Edits to a minibinder against a LysR-type protein from Paraburkholderia domus

The starting design was a helical minibinder of 85 residues that lay mainly with its third and fourth helices against the target, an HTH LysR-type domain-containing protein from Paraburkholderia domus. Nothing here was measured at the bench: all structures and outcomes are computational predictions.

Target sequence: MNRIGALLMDKLHAMTTFVRVVEAQSFSKAAETLSMPRSSVTTTIKNLEGHLGTPLLRRSTRTLSLTDAGAYERTCRG

Starting design: SSAVAAVYEMIGKAGPEAAELRERVLRLLDERLAGMSPEEREEFAREALEGYRKFYREKIKPQNPSERTRDILFAVFMLVAALLQ

The binder's fourth helix ran along a hydrophobic face of the target, with I72, L73, V76, F77, L79 and V80 together covering target I4, L7, L8, M15, F18, V19 and L52. From the binder's third helix, F55 rested on target L8 and M15, and I60 on target V19. At the edges, binder S66 and T69 hydrogen-bonded to target E23, and binder R24 to the backbone of target G53. Each new design was made from the best design so far and compared with it.

The first design combined V80L and L83Q in the binder's fourth helix, where V80 had rested on target L7 and L83 had only grazed target L52. Predicted binding was stronger. L80 reached target K11, M15 and L52, while Q83 hydrogen-bonded to the backbone of target H51 and L52. Binder R24 also bonded to that L52 backbone, although a few contacts elsewhere were lost. The longer leucine probably filled the hydrophobic face better, and the glutamine suited exposed backbone at a helix end, but their shares could not be separated. Both edits were carried forward.

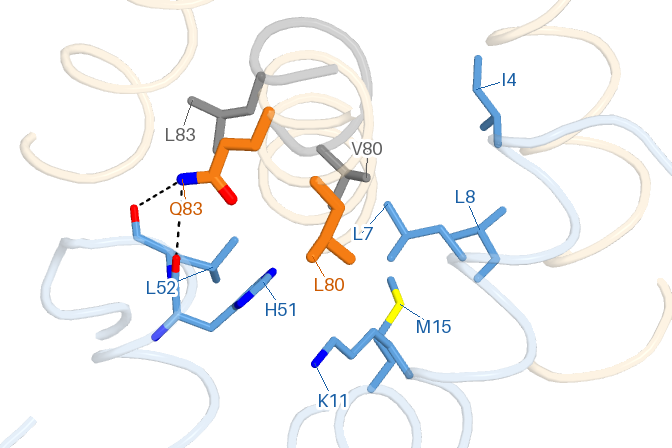
Binder edits V80L and L83Q near target L7, K11, M15, H51 and L52, with old side chains gray, new ones orange and target residues blue. Each close-up shows one of several predicted models, with close polar atoms joined by dashes; the text goes by what most predictions agree on, which may be fewer bonds.

Q85N shortened the binder's last residue, which had been in faint contact with target R3. The calculation showed no clear preference. N85 had no lasting contact with the target, suggesting that this terminal side chain contributed little, and Q85 stayed.

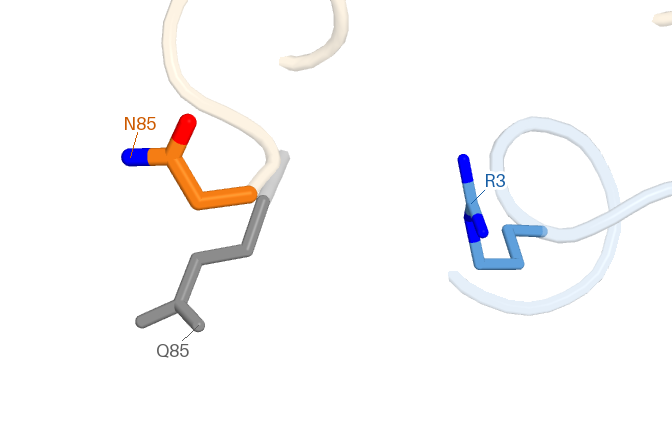
Binder edit Q85N beside target R3.

D71N removed a negative charge from the binder's fourth helix, at a residue with no regular target contact. Predicted binding was essentially unchanged. The asparagine did not engage the target either, so the charge seemed unimportant here. The edit was not kept.

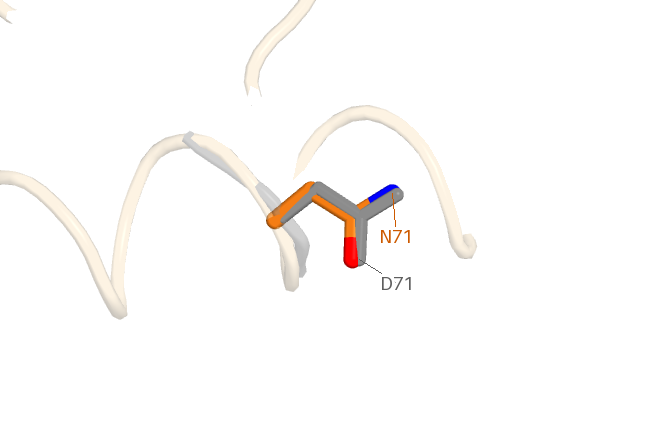
Binder edit D71N, with no target residue near enough to draw.

Next came Q63I in the binder's third helix. In the best design so far, Q63 lay against target R20 and hydrogen-bonded to it. This design was predicted to bind more tightly. I63 packed against target V19, R20 and E23, while binder A81 lost contact with target I4. Arginine and glutamate have nonpolar stems beneath their charged tips, and covering these together with the valine was probably worth more than an exposed hydrogen bond. Q63I joined the retained edits.

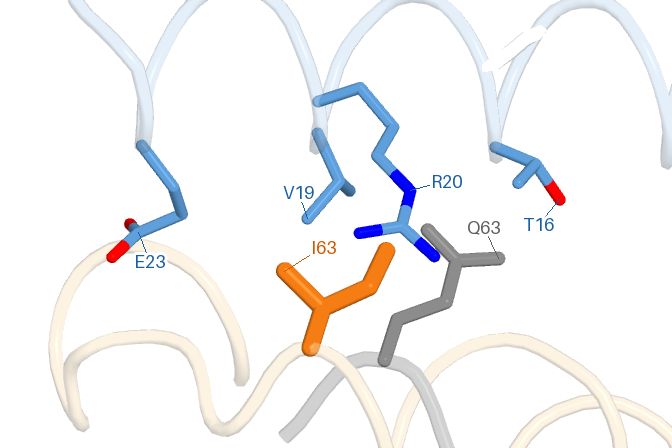
Binder edit Q63I among target T16, V19, R20 and E23.

I60L and I63K then replaced neighboring isoleucines on the binder's third helix. I60 had sat on target T16 and V19, and I63 on target V19, R20 and E23. The calculation strongly disfavored the pair. It could no longer place the binder reliably, so no new contacts could be read. Changing the branching at one position and adding a charge at the other may have spoiled the packing around target V19, but neither edit could be blamed individually. Both were dropped.

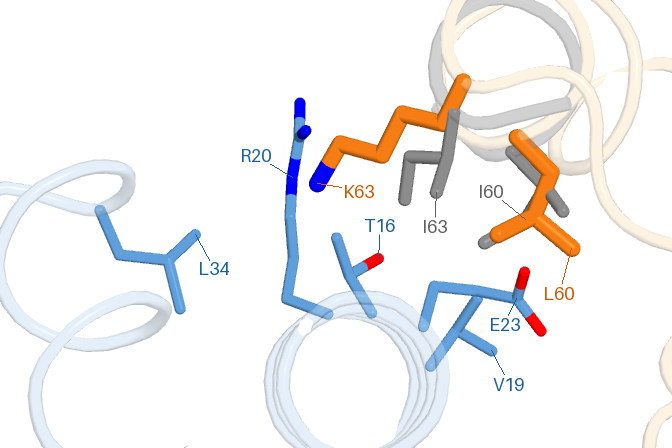
Binder edits I60L and I63K, overlaid on the earlier design's pose, near target T16, V19, R20 and E23.

In the same binder helix, K59Q exchanged a lysine that just brushed target T16 for a neutral amide. Predicted binding stayed about level. Q59 did form a hydrogen bond to target T16, but such a bond may only replace one to water and yield little net gain. K59 remained.

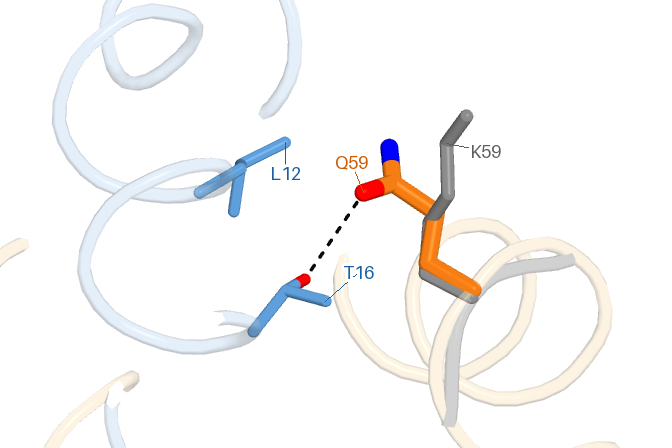
Binder edit K59Q with target L12 and T16.

A18R put a long, charged side chain into a binder loop, where the alanine had made no consistent contact with the target. The design was predicted to bind about as well as the best design so far. R18 hydrogen-bonded to the backbone of target L56, and a close approach of like charges, binder R32 and target R3, disappeared. Both changes looked helpful, so the contacts did not explain the flat result. The edit was set aside.

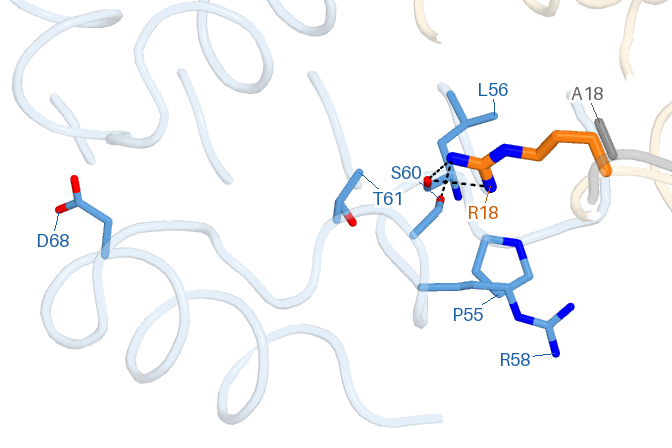
Binder edit A18R near target P55, L56, R58 and D68.

P65N altered the loop between the binder's third and fourth helices, where the proline packed against target V19 and E23. Predicted binding was much weaker. N65 kept only a glancing contact with target E23. Proline offers a nonpolar ring and restrains the backbone, so the edit probably both uncovered target V19 and loosened the loop. P65 was retained.

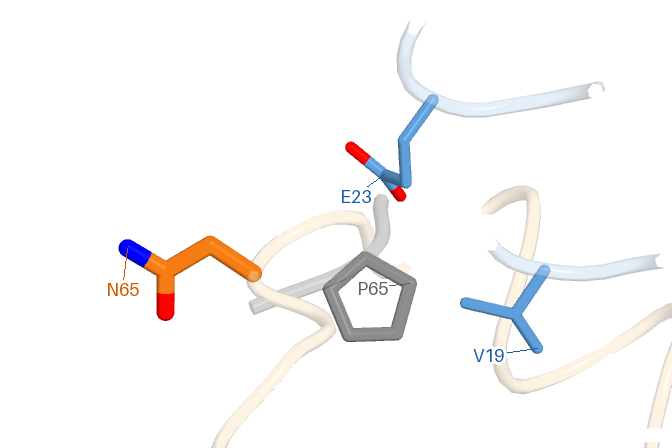
Binder edit P65N next to target V19 and E23.

I60Q placed a polar side chain where the binder's isoleucine had covered target T16 and V19. This design was heavily disfavored by the calculation, and its position on the target was too uncertain to assign contacts. As a lone edit, it showed that position 60 was sensitive in its own right. The likely need was a hydrophobic side chain against target V19, perhaps of isoleucine's particular shape, since the earlier design containing leucine had also fared badly. I60 stayed.

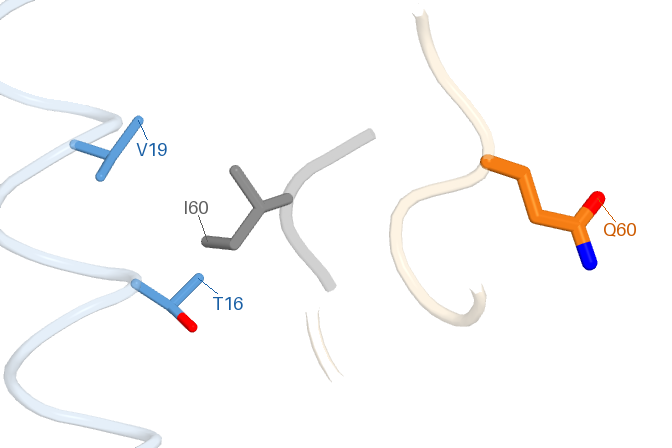
Binder edit I60Q, superimposed on the earlier design's pose, with target T16 and V19.

E17R reversed the charge of a binder loop residue that had no stable target contact in the best design so far. There was no appreciable change in predicted binding. R17 leaned on target Y72, away from the main hydrophobic face, and this peripheral contact apparently added little. The edit was not adopted.

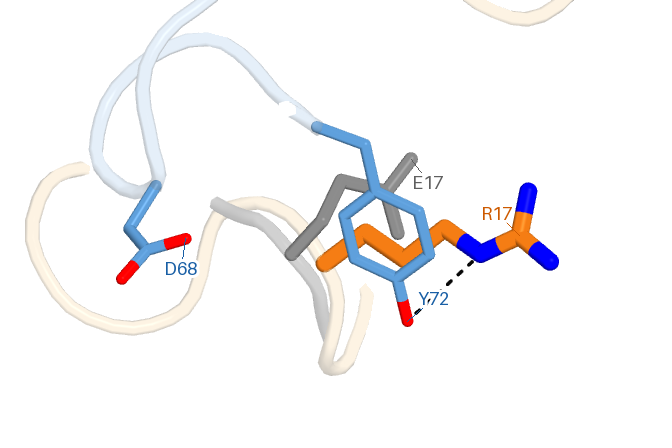
Binder edit E17R near target D68 and Y72.

G51A added a methyl group to the binder's third helix, at a glycine that scarcely reached target N2. The calculation favored this design. A51 packed against target I4, while binder F77 gave up its contact with that residue. The methyl probably filled a small space beside the target isoleucine, and alanine may also have steadied the helix, since it takes up helical geometry more readily than glycine. G51A was carried forward.

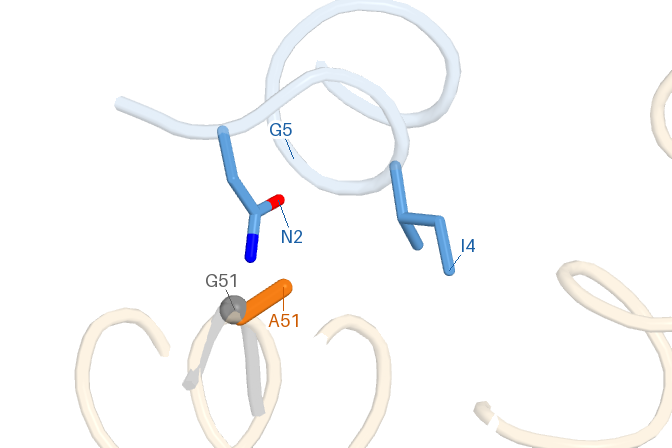
Binder edit G51A beside target N2, I4 and G5.

V25A and K61A trimmed side chains in the binder's second and third helices, neither of which was in steady contact with the target. Predicted binding was much the same. The alanines also stayed clear of the target. Contacts shifted elsewhere, with binder F77 gaining target L12 and binder P65 losing target V19, among others, but these changes seemed to balance. Neither edit was kept.

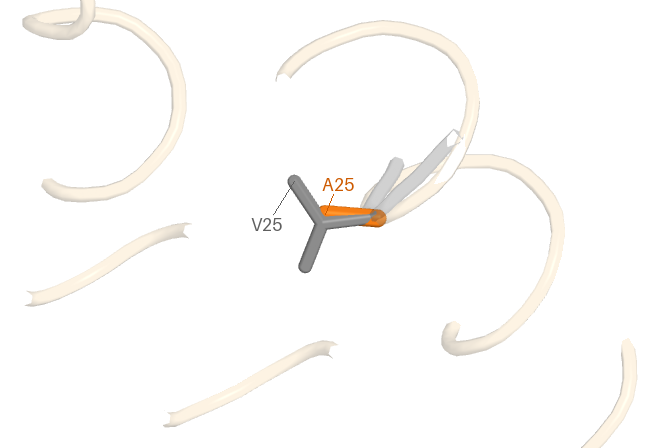
Binder edit V25A, with no target residue within drawing range.

K59Q was then made in the binder that carried G51A, where K59 again only skimmed target T16. This time the design was predicted to bind far more weakly. Q59 made no hydrogen bond to target T16 and merely brushed target L12. So small a change in contacts did not explain the drop. The contrast with the earlier neutral result could reflect the new background or variability in the prediction, and the lysine was left in place.

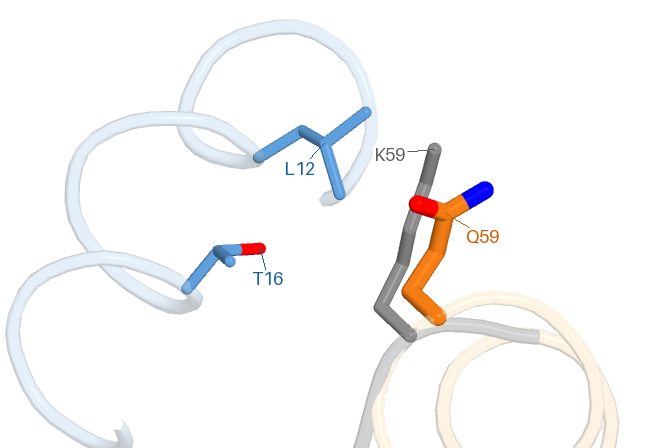
Binder edit K59Q in the G51A background, with target L12 and T16.

D71N was also repeated in this background, with binder D71 still making no sustained target contact. Predicted binding hardly moved. N71 stayed off the interface, and a new contact between binder R24 and target T54 brought no evident benefit. The position again appeared indifferent to losing its charge, and D71 was kept.

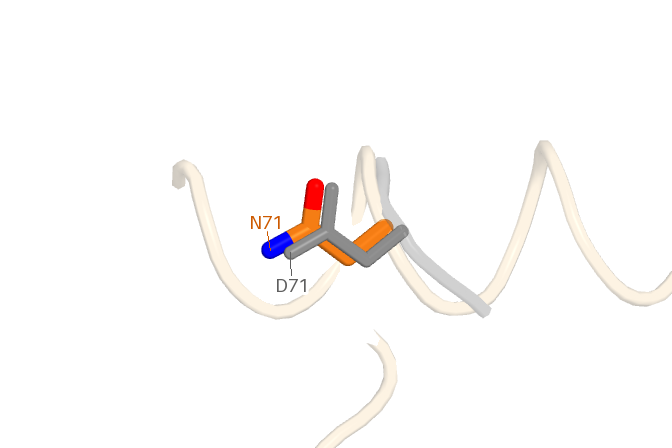
Binder edit D71N in the G51A background, with no target residue close enough to show.

F55L and V76L changed the middle of the interface. Binder F55, in the third helix, had packed against target L12 and M15, and binder V76, in the fourth, against target M15, L52 and L56. Predicted binding became markedly weaker. L55 held only target M15, and L76 met target F18 and L48 instead. Binder E17, L21 and R24 gained contacts with a target loop, while binder E47, I60 and I63 each lost some packing. A smaller residue at 55 and a larger one at 76 may have shifted the binder on the target, though neither edit was tested alone. Both were discarded.

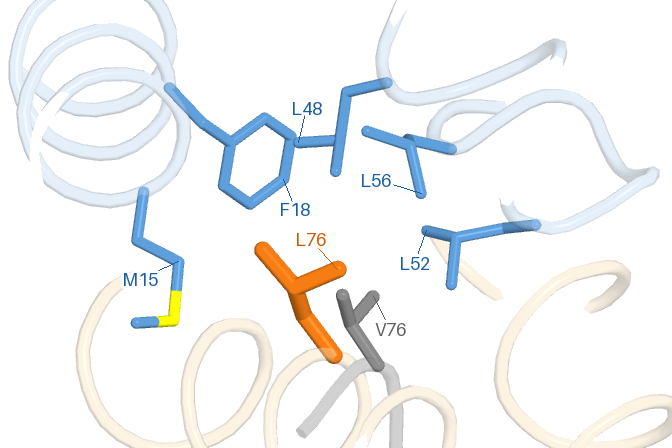
Binder edit V76L among target M15, F18, L48, L52 and L56.

Another design paired E47N with R68W. Binder E47, in the third helix, packed against target I4 and had a backbone hydrogen bond with target N2, while binder R68, in the fourth, had no persistent target contact. The design was predicted to bind more weakly. N47 kept the hydrogen bond but lost target I4, and W68 hardly reached target R59. Binder S66 gained a bond to target E23, but binder I60 and P65 lost target T16 and V19, respectively. Lost packing, with little return from the bulky tryptophan, was a plausible cause that could not be pinned on either edit. Neither was retained.

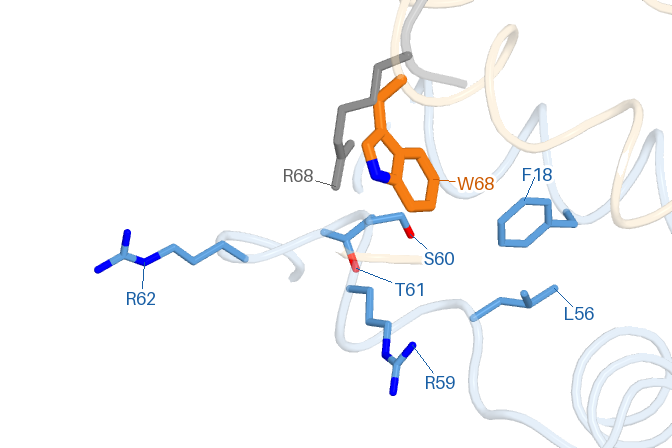
Binder edit R68W near target F18, L56 and R59.

The best design overall carried G51A, Q63I, V80L and L83Q. Its predicted binding was much stronger than that of the starting design, and its interface was modelled with confidence.

Final design: SSAVAAVYEMIGKAGPEAAELRERVLRLLDERLAGMSPEEREEFAREALEAYRKFYREKIKPINPSERTRDILFAVFMLLAAQLQ

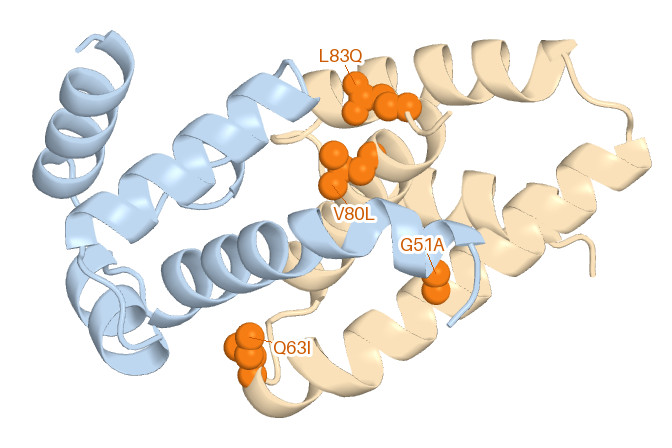
The whole final complex, with the target pale blue, the binder pale orange and side chains that differ from the start as orange spheres.

Overall, the predictions favored well-fitted nonpolar side chains along the target's hydrophobic face. Around target V19, they favored isoleucine at binder 60 and 63 and proline at 65, with binder S66 and T69 hydrogen-bonding to target E23 alongside. Around target M15 and L52, they favored binder F55, V76 and L80, with glutamine at 83, although these positions were only changed in pairs. Against target I4, they preferred alanine to glycine at binder 51.

The calculation argued against polar replacements at binder 60 and 65, against the paired edits I60L with I63K, F55L with V76L, and E47N with R68W, and, less consistently, against glutamine at 59. Added contacts from binder 17 and 18, or removal of the charge at 71, brought no predicted gain.